# Fitting a minibinder to a MarR-type protein

The surface covered by this binder is mostly helical, with leucine and valine side chains lying among glutamines, charged residues and an acidic loop. It belongs to an HTH MarR-type domain-containing protein from Lactobacillaceae, and the sequence here may be just one domain of it. All structures and outcomes below are computed predictions, not laboratory measurements.

Target sequence: MNTGYLLMNISKQMKYQLNQALLQQGLTVQQWAVIQQLAQQIPLTAVTLSARLDMDKPTLSGIIRRLLDKQLIEKTSNPDDKRSQLLSLTDAGMTAAAAGKQTSDDLLDHVLGDLSPAEQTTLNHLLTKINASKETL

Starting minibinder, 66 residues: MSEEDLSPEEREESRSEEDVTLLYLTAMILAGPGGQESPEFQRFRRRYREWRRLKKQGKNADYLFQ

A model of the two together, with the target as the first chain:
Amino acid sequence: MNTGYLLMNISKQMKYQLNQALLQQGLTVQQWAVIQQLAQQIPLTAVTLSARLDMDKPTLSGIIRRLLDKQLIEKTSNPDDKRSQLLSLTDAGMTAAAAGKQTSDDLLDHVLGDLSPAEQTTLNHLLTKINASKETL
Amino acid sequence: MSEEDLSPEEREESRSEEDVTLLYLTAMILAGPGGQESPEFQRFRRRYREWRRLKKQGKNADYLFQ
């Protein structure tokens, strides 16, 4: 039984394939991570994004500048503090967020699609059980 | 679109990404907002934060993900 090899091989292929599919949409993984956070329909400050993404501020600032240059995000006034600005998706940014979500959903369907819905549920349960038994705090 | 549609700065951004950081961000994207709140993802996030803290100190922390 080659369960360990299969898990390692599938995981490696999923990471690589997701990164490549997102790059083919014209955005880096870092840019997609920011867009996904903003797609939750709640405008966020750069400080909140830095904390949610575990990115240092200089790295995030460069990503924000590139997304602003692409007109995928915009700065808006903070109604609770006029001196700070909120970041939110533009209409083009919402379109990009939907495309990115579809890309990740399509990858998961490609990987799991030979399994029935019942088999997918069983697999998820088994993987969750394995993860829970191996975690220590 | 393809990788050649990226700016030179974006190509450098993609090439310079640490393997552990790429793993973390791709896992976050796949998990989505709901999955990121799961206990499993939160434990993974704590492991990533510890790795990142040690790496900023110049220490080898790859054992956390090897």

Each mutant is compared with the reference, the best design so far, and its mutation is carried forward only if it ranks better.

## The binder's first two helices and N-terminus

What happens with leucine in place of Glu10, in helix 1? The mutation is predicted to be neutral. The glutamate hydrogen-bonds to target Gln31, rests against Arg66 and forms a salt bridge with Lys70. Leucine keeps none of this, and binder Ile29 loses target Leu18, so these contacts seem less important than they look.

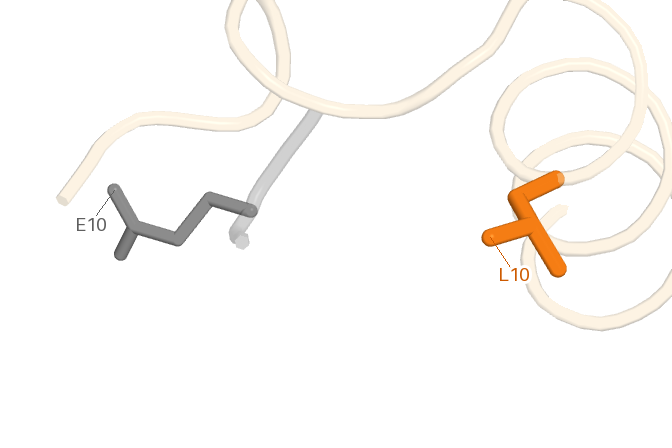
Leucine (orange) in place of Glu10 (gray), with the old binder laid onto the new pose and no target residue (blue in other close-ups) near enough to draw. These views use one predicted model apiece and draw its polar contacts as dashes; the discussion ignores those that don't recur across predictions.

How does glutamate fare in place of Tyr24, in helix 2? It ranks far worse. The tyrosine lies against target Asp54 and hydrogen-bonds to it, whereas the mutant cannot be placed reliably. A likely reason is that it removes the ring and brings a negative charge toward an acidic loop.

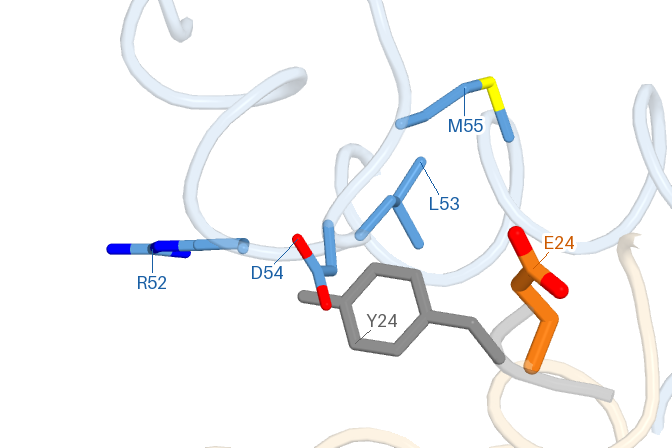
Glutamate in place of Tyr24, with target Arg52, Leu53, Asp54 and Met55.

What about leucine in place of Glu9, in helix 1? The ranking hardly moves. The glutamate only grazes target Arg65, and leucine finds no lasting partner, although binder Ile29 picks up target Val29.

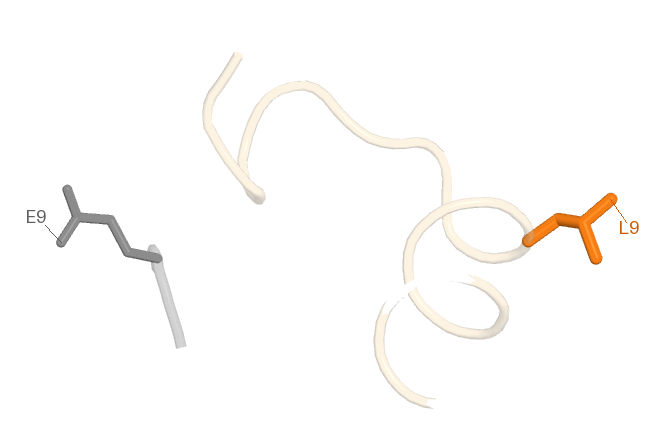
Leucine in place of Glu9, with the old binder overlaid on the new pose.

What does glutamine do in place of Met1, in the N-terminal loop? The modelled interaction stays about the same. Methionine leans on target Gln25 and Gly26, and glutamine lets go of them, suggesting that this contact contributes little.

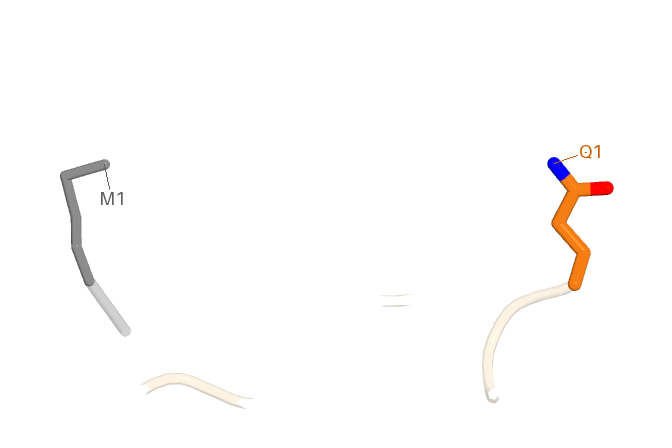
Glutamine in place of Met1, with the old binder superimposed on the new pose.

And alanine in place of Glu13, in helix 1? This is also predicted to be neutral. The glutamate hydrogen-bonds to target Thr28, touches Gln30 and pairs with Arg66, all of which alanine gives up. The pose shifts: binder Thr26 and Ile29 leave target Leu18, and target Val29 trades binder Leu25 for Ile29. The starting design remains the reference.

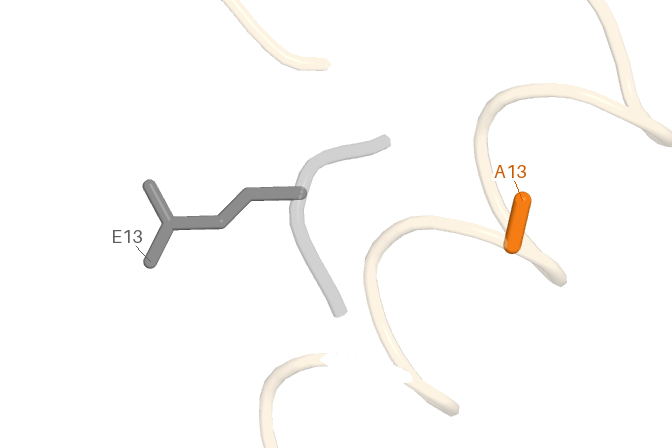
Alanine in place of Glu13, with the old binder laid over the new pose.

## The edges of the interface

What follows from isoleucine in place of Glu3, in the N-terminal loop? The modelled interaction gets stronger, and this mutant becomes the reference. Where glutamate merely brushes target Leu23, isoleucine settles against target Gln24, and their backbones form a hydrogen bond. Binder Leu6 gains target Leu23 and binder Arg43 bonds to the backbone of target Asn131, while binder Ile29 loses target Trp32. The branched, nonpolar side chain may help seat the loop.

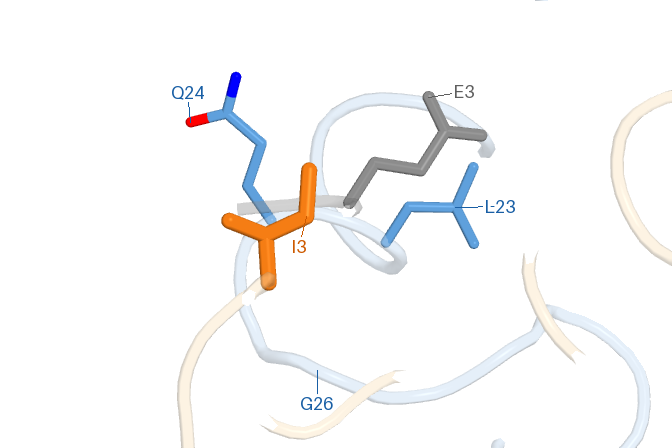
Isoleucine in place of Glu3, with target Leu23, Gln24 and Gly26.

How does the design respond to isoleucine in place of Pro33, in helix 3? It ranks worse. Proline's contact with target Gln40 gives way to a backbone hydrogen bond to target Gln37. Binder Ile29 regains target Trp32, but binder Arg43 loses its bond to Asn131. Proline's rigid ring may help shape this part of the binder.

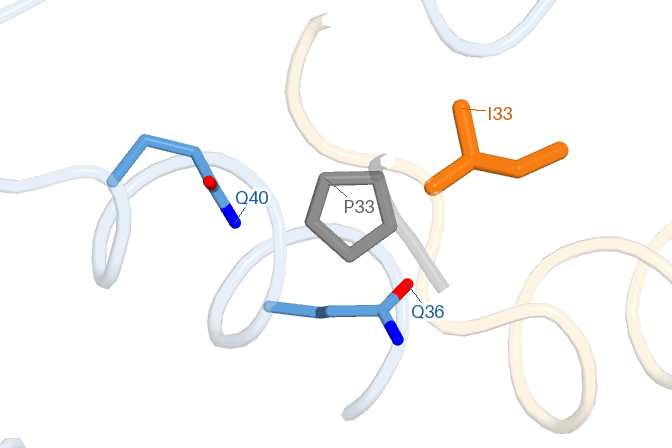
Isoleucine in place of Pro33, with target Gln36 and Gln40.

Does alanine in place of Ser14, in helix 1, change anything? It is expected to help, and joins Ile3 in the reference. Both side chains touch target Leu23, but alanine probably suits that nonpolar neighbour better, and it favors a helix. Elsewhere, binder Ile29 recovers target Trp32, while binder Thr26 loses target Lys15 and binder Arg43 loses its bond to Asn131.

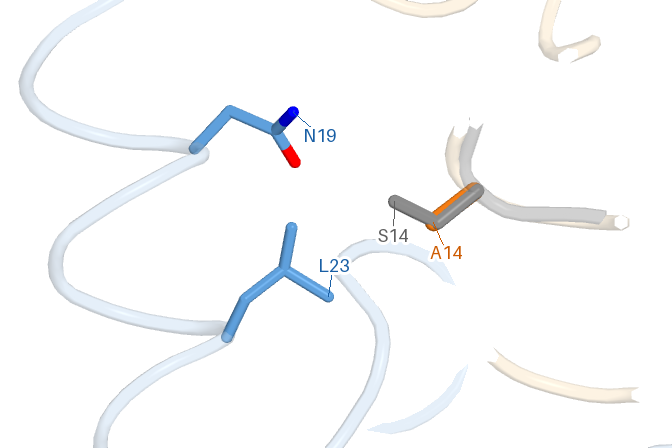
Alanine in place of Ser14, with target Asn19 and Leu23.

What comes of serine in place of Glu9, in the same helix? The mutation is predicted to be deleterious. Glutamate now just skims target Arg66 and serine makes no persistent contact, so the interface offers little explanation. Since helix-friendly leucine is tolerated here in the earlier design, serine's weaker helix preference may be responsible.

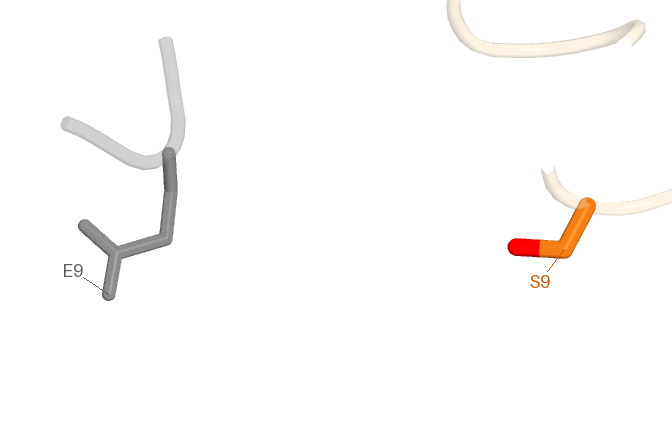
Serine in place of Glu9, with the old binder overlaid on the new pose.

## The target's loops and the helices beside them

Where does asparagine in place of Arg45, in helix 4, leave the design? It ranks about level with the reference. The salt bridge to target Asp54 and the hydrogen bond to the backbone of target Arg52 disappear, and binder Tyr24 and Leu25 lose target Asp54 and Met55, respectively. Neighbours may compensate: binder Arg49 bonds to the backbone of target Ala51 and Arg52, and the binder's own Arg52 pairs with Asp54.

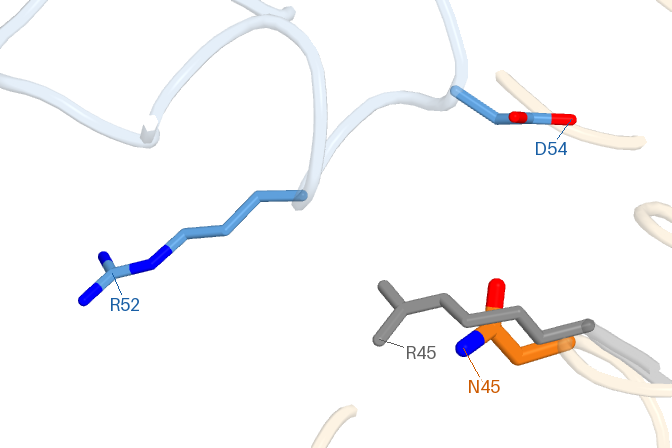
Asparagine in place of Arg45, with target Arg52 and Asp54.

What is the effect of valine in place of the binder's Leu23, in helix 2? The modelled interaction gets much weaker. Either residue touches target Lys15, but binder Leu6 loses target Leu23 and binder Ile29 loses target Leu18. The shorter, beta-branched valine may disturb the helix or its seating, though the contacts alone do not explain so large a drop.

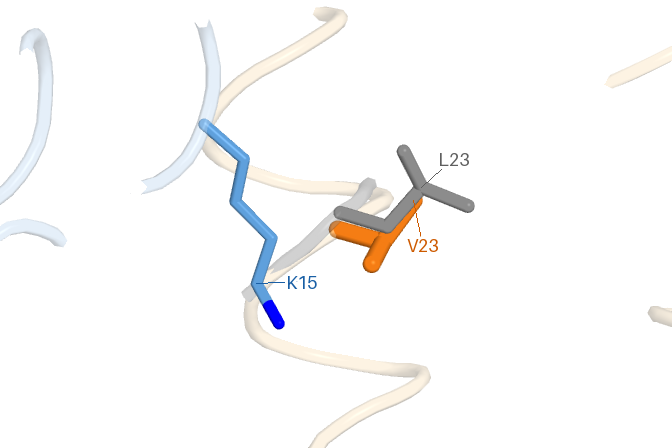
Valine in place of binder Leu23, with target Lys15.

How does glutamine in place of Met1 fare in the current reference? This time it is expected to hurt. Methionine now nestles against target Leu27, Leu72 and Ala96, while glutamine only grazes Gln24, Gln25 and Gly26. Binder Glu10 also loses target Thr28, binder Ala14 loses target Leu23, and the salt bridge from binder Asp19 to target Lys15 breaks. The same mutation apparently costs more once methionine has a nonpolar site to occupy.

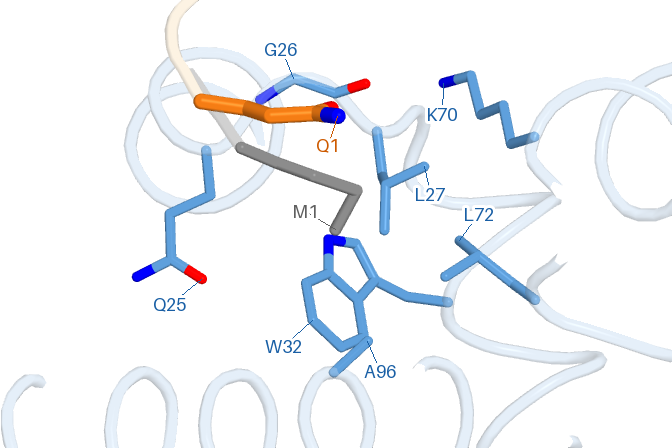
Glutamine in place of Met1, with target residues including Gln25, Gly26, Leu27, Leu72 and Ala96.

What about leucine in place of Glu17, in the loop before helix 2? It is predicted to be beneficial and enters the reference. A hydrogen bond to target Gln30 becomes a packing contact with the same residue, and binder Thr26 regains target Lys15. Glutamine has methylene groups as well as a polar tip, and these may suit leucine.

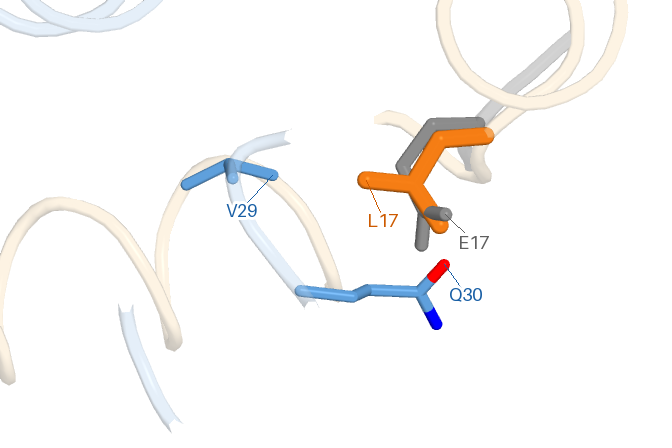
Leucine in place of Glu17, with target Val29 and Gln30.

## The contact faces of binder helices 4 and 2

What does glycine do in place of Arg49, in helix 4? The ranking is essentially unchanged. Arginine bonds to the backbone of target Ala51 and forms a salt bridge with Asp54, which glycine scarcely reaches. Binder Tyr24 moves from Asp54 to target Leu53, and binder Leu25 loses target Met55. Binder Arg52 again pairs with Asp54, which may cushion the loss.

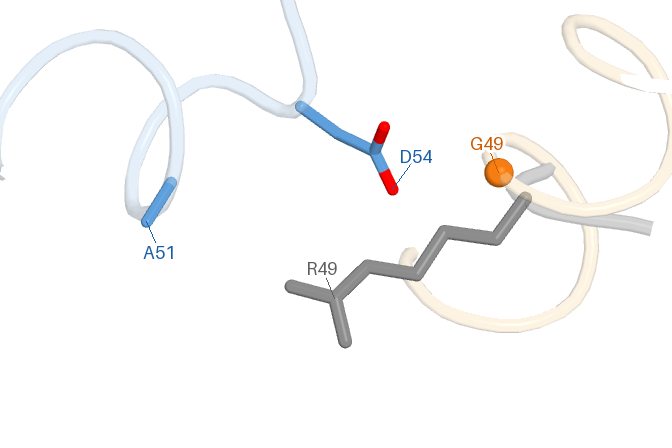
Glycine in place of Arg49, with target Ala51 and Asp54.

And asparagine in place of Arg43, in the same helix? It is predicted to be neutral. Both residues lie against target Glu135, and the hydrogen bond that asparagine adds to it brings no evident advantage.

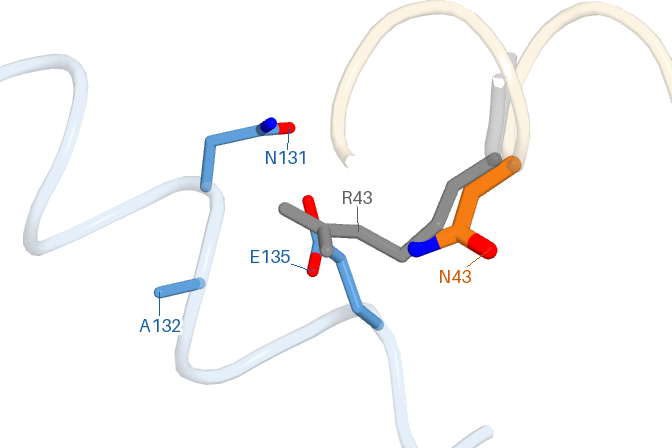
Asparagine in place of Arg43, with target Asn131, Ala132 and Glu135.

What happens with leucine in place of Thr26, in helix 2? The modelled interaction holds about steady, so threonine stays. Leucine keeps target Lys15 and Leu18 and also reaches Asn19 and Val29. Losses may offset this gain: binder Leu23 leaves Lys15, binder Ile29 leaves Leu18, and binder Arg45 no longer bonds to the backbone of target Arg52.

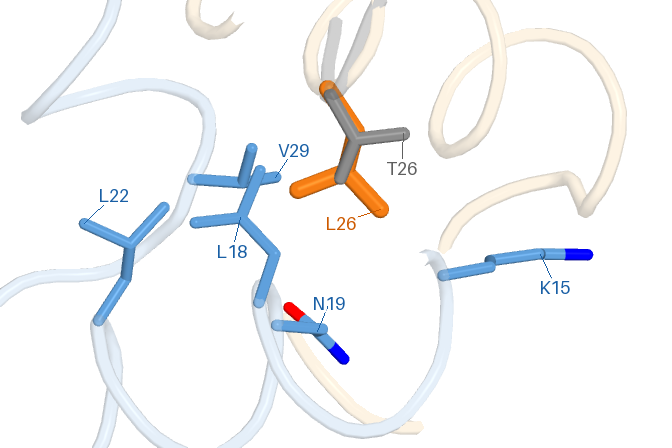
Leucine in place of Thr26, with target Lys15, Leu18, Asn19, Leu22 and Val29.

## The whole interface

The best design carries Ile3, Ala14 and Leu17. It ranks far better than the start, and its interface is predicted with confidence.

Final sequence: MSIEDLSPEEREEARSLEDVTLLYLTAMILAGPGGQESPEFQRFRRRYREWRRLKKQGKNADYLFQ

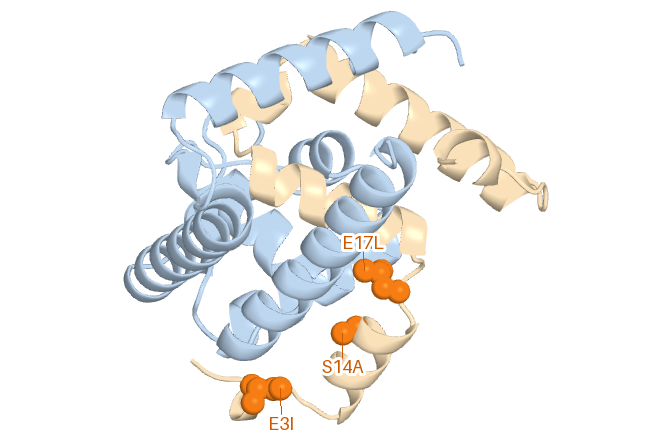
The final complex, with the target pale blue, the binder pale orange and the changed side chains Ile3, Ala14 and Leu17 as orange spheres.

The predictions favor a largely nonpolar helix 2 at the centre, with binder Leu25, Met28, Ile29 and Leu30 covering target residues such as Val29, Leu53, Trp32 and Leu18, though these binder positions are untested. On that helix, they favor leucine at 23 beside target Lys15 and tyrosine at 24 beside target Asp54. Arginines on helix 4 complement the acidic loop, although Arg45 or Arg49 can be replaced singly.

Along the target's stretch from Leu23 to Gln30, the predictions prefer nonpolar binder residues: Met1, Ile3, Ala14 and Leu17. The salt bridges of binder Glu10 and Glu13 each appear dispensable. The binder changes to avoid are above all glutamate at 24 and valine at 23, followed by isoleucine at 33, serine at 9 and, once methionine has found its nonpolar site, glutamine at 1.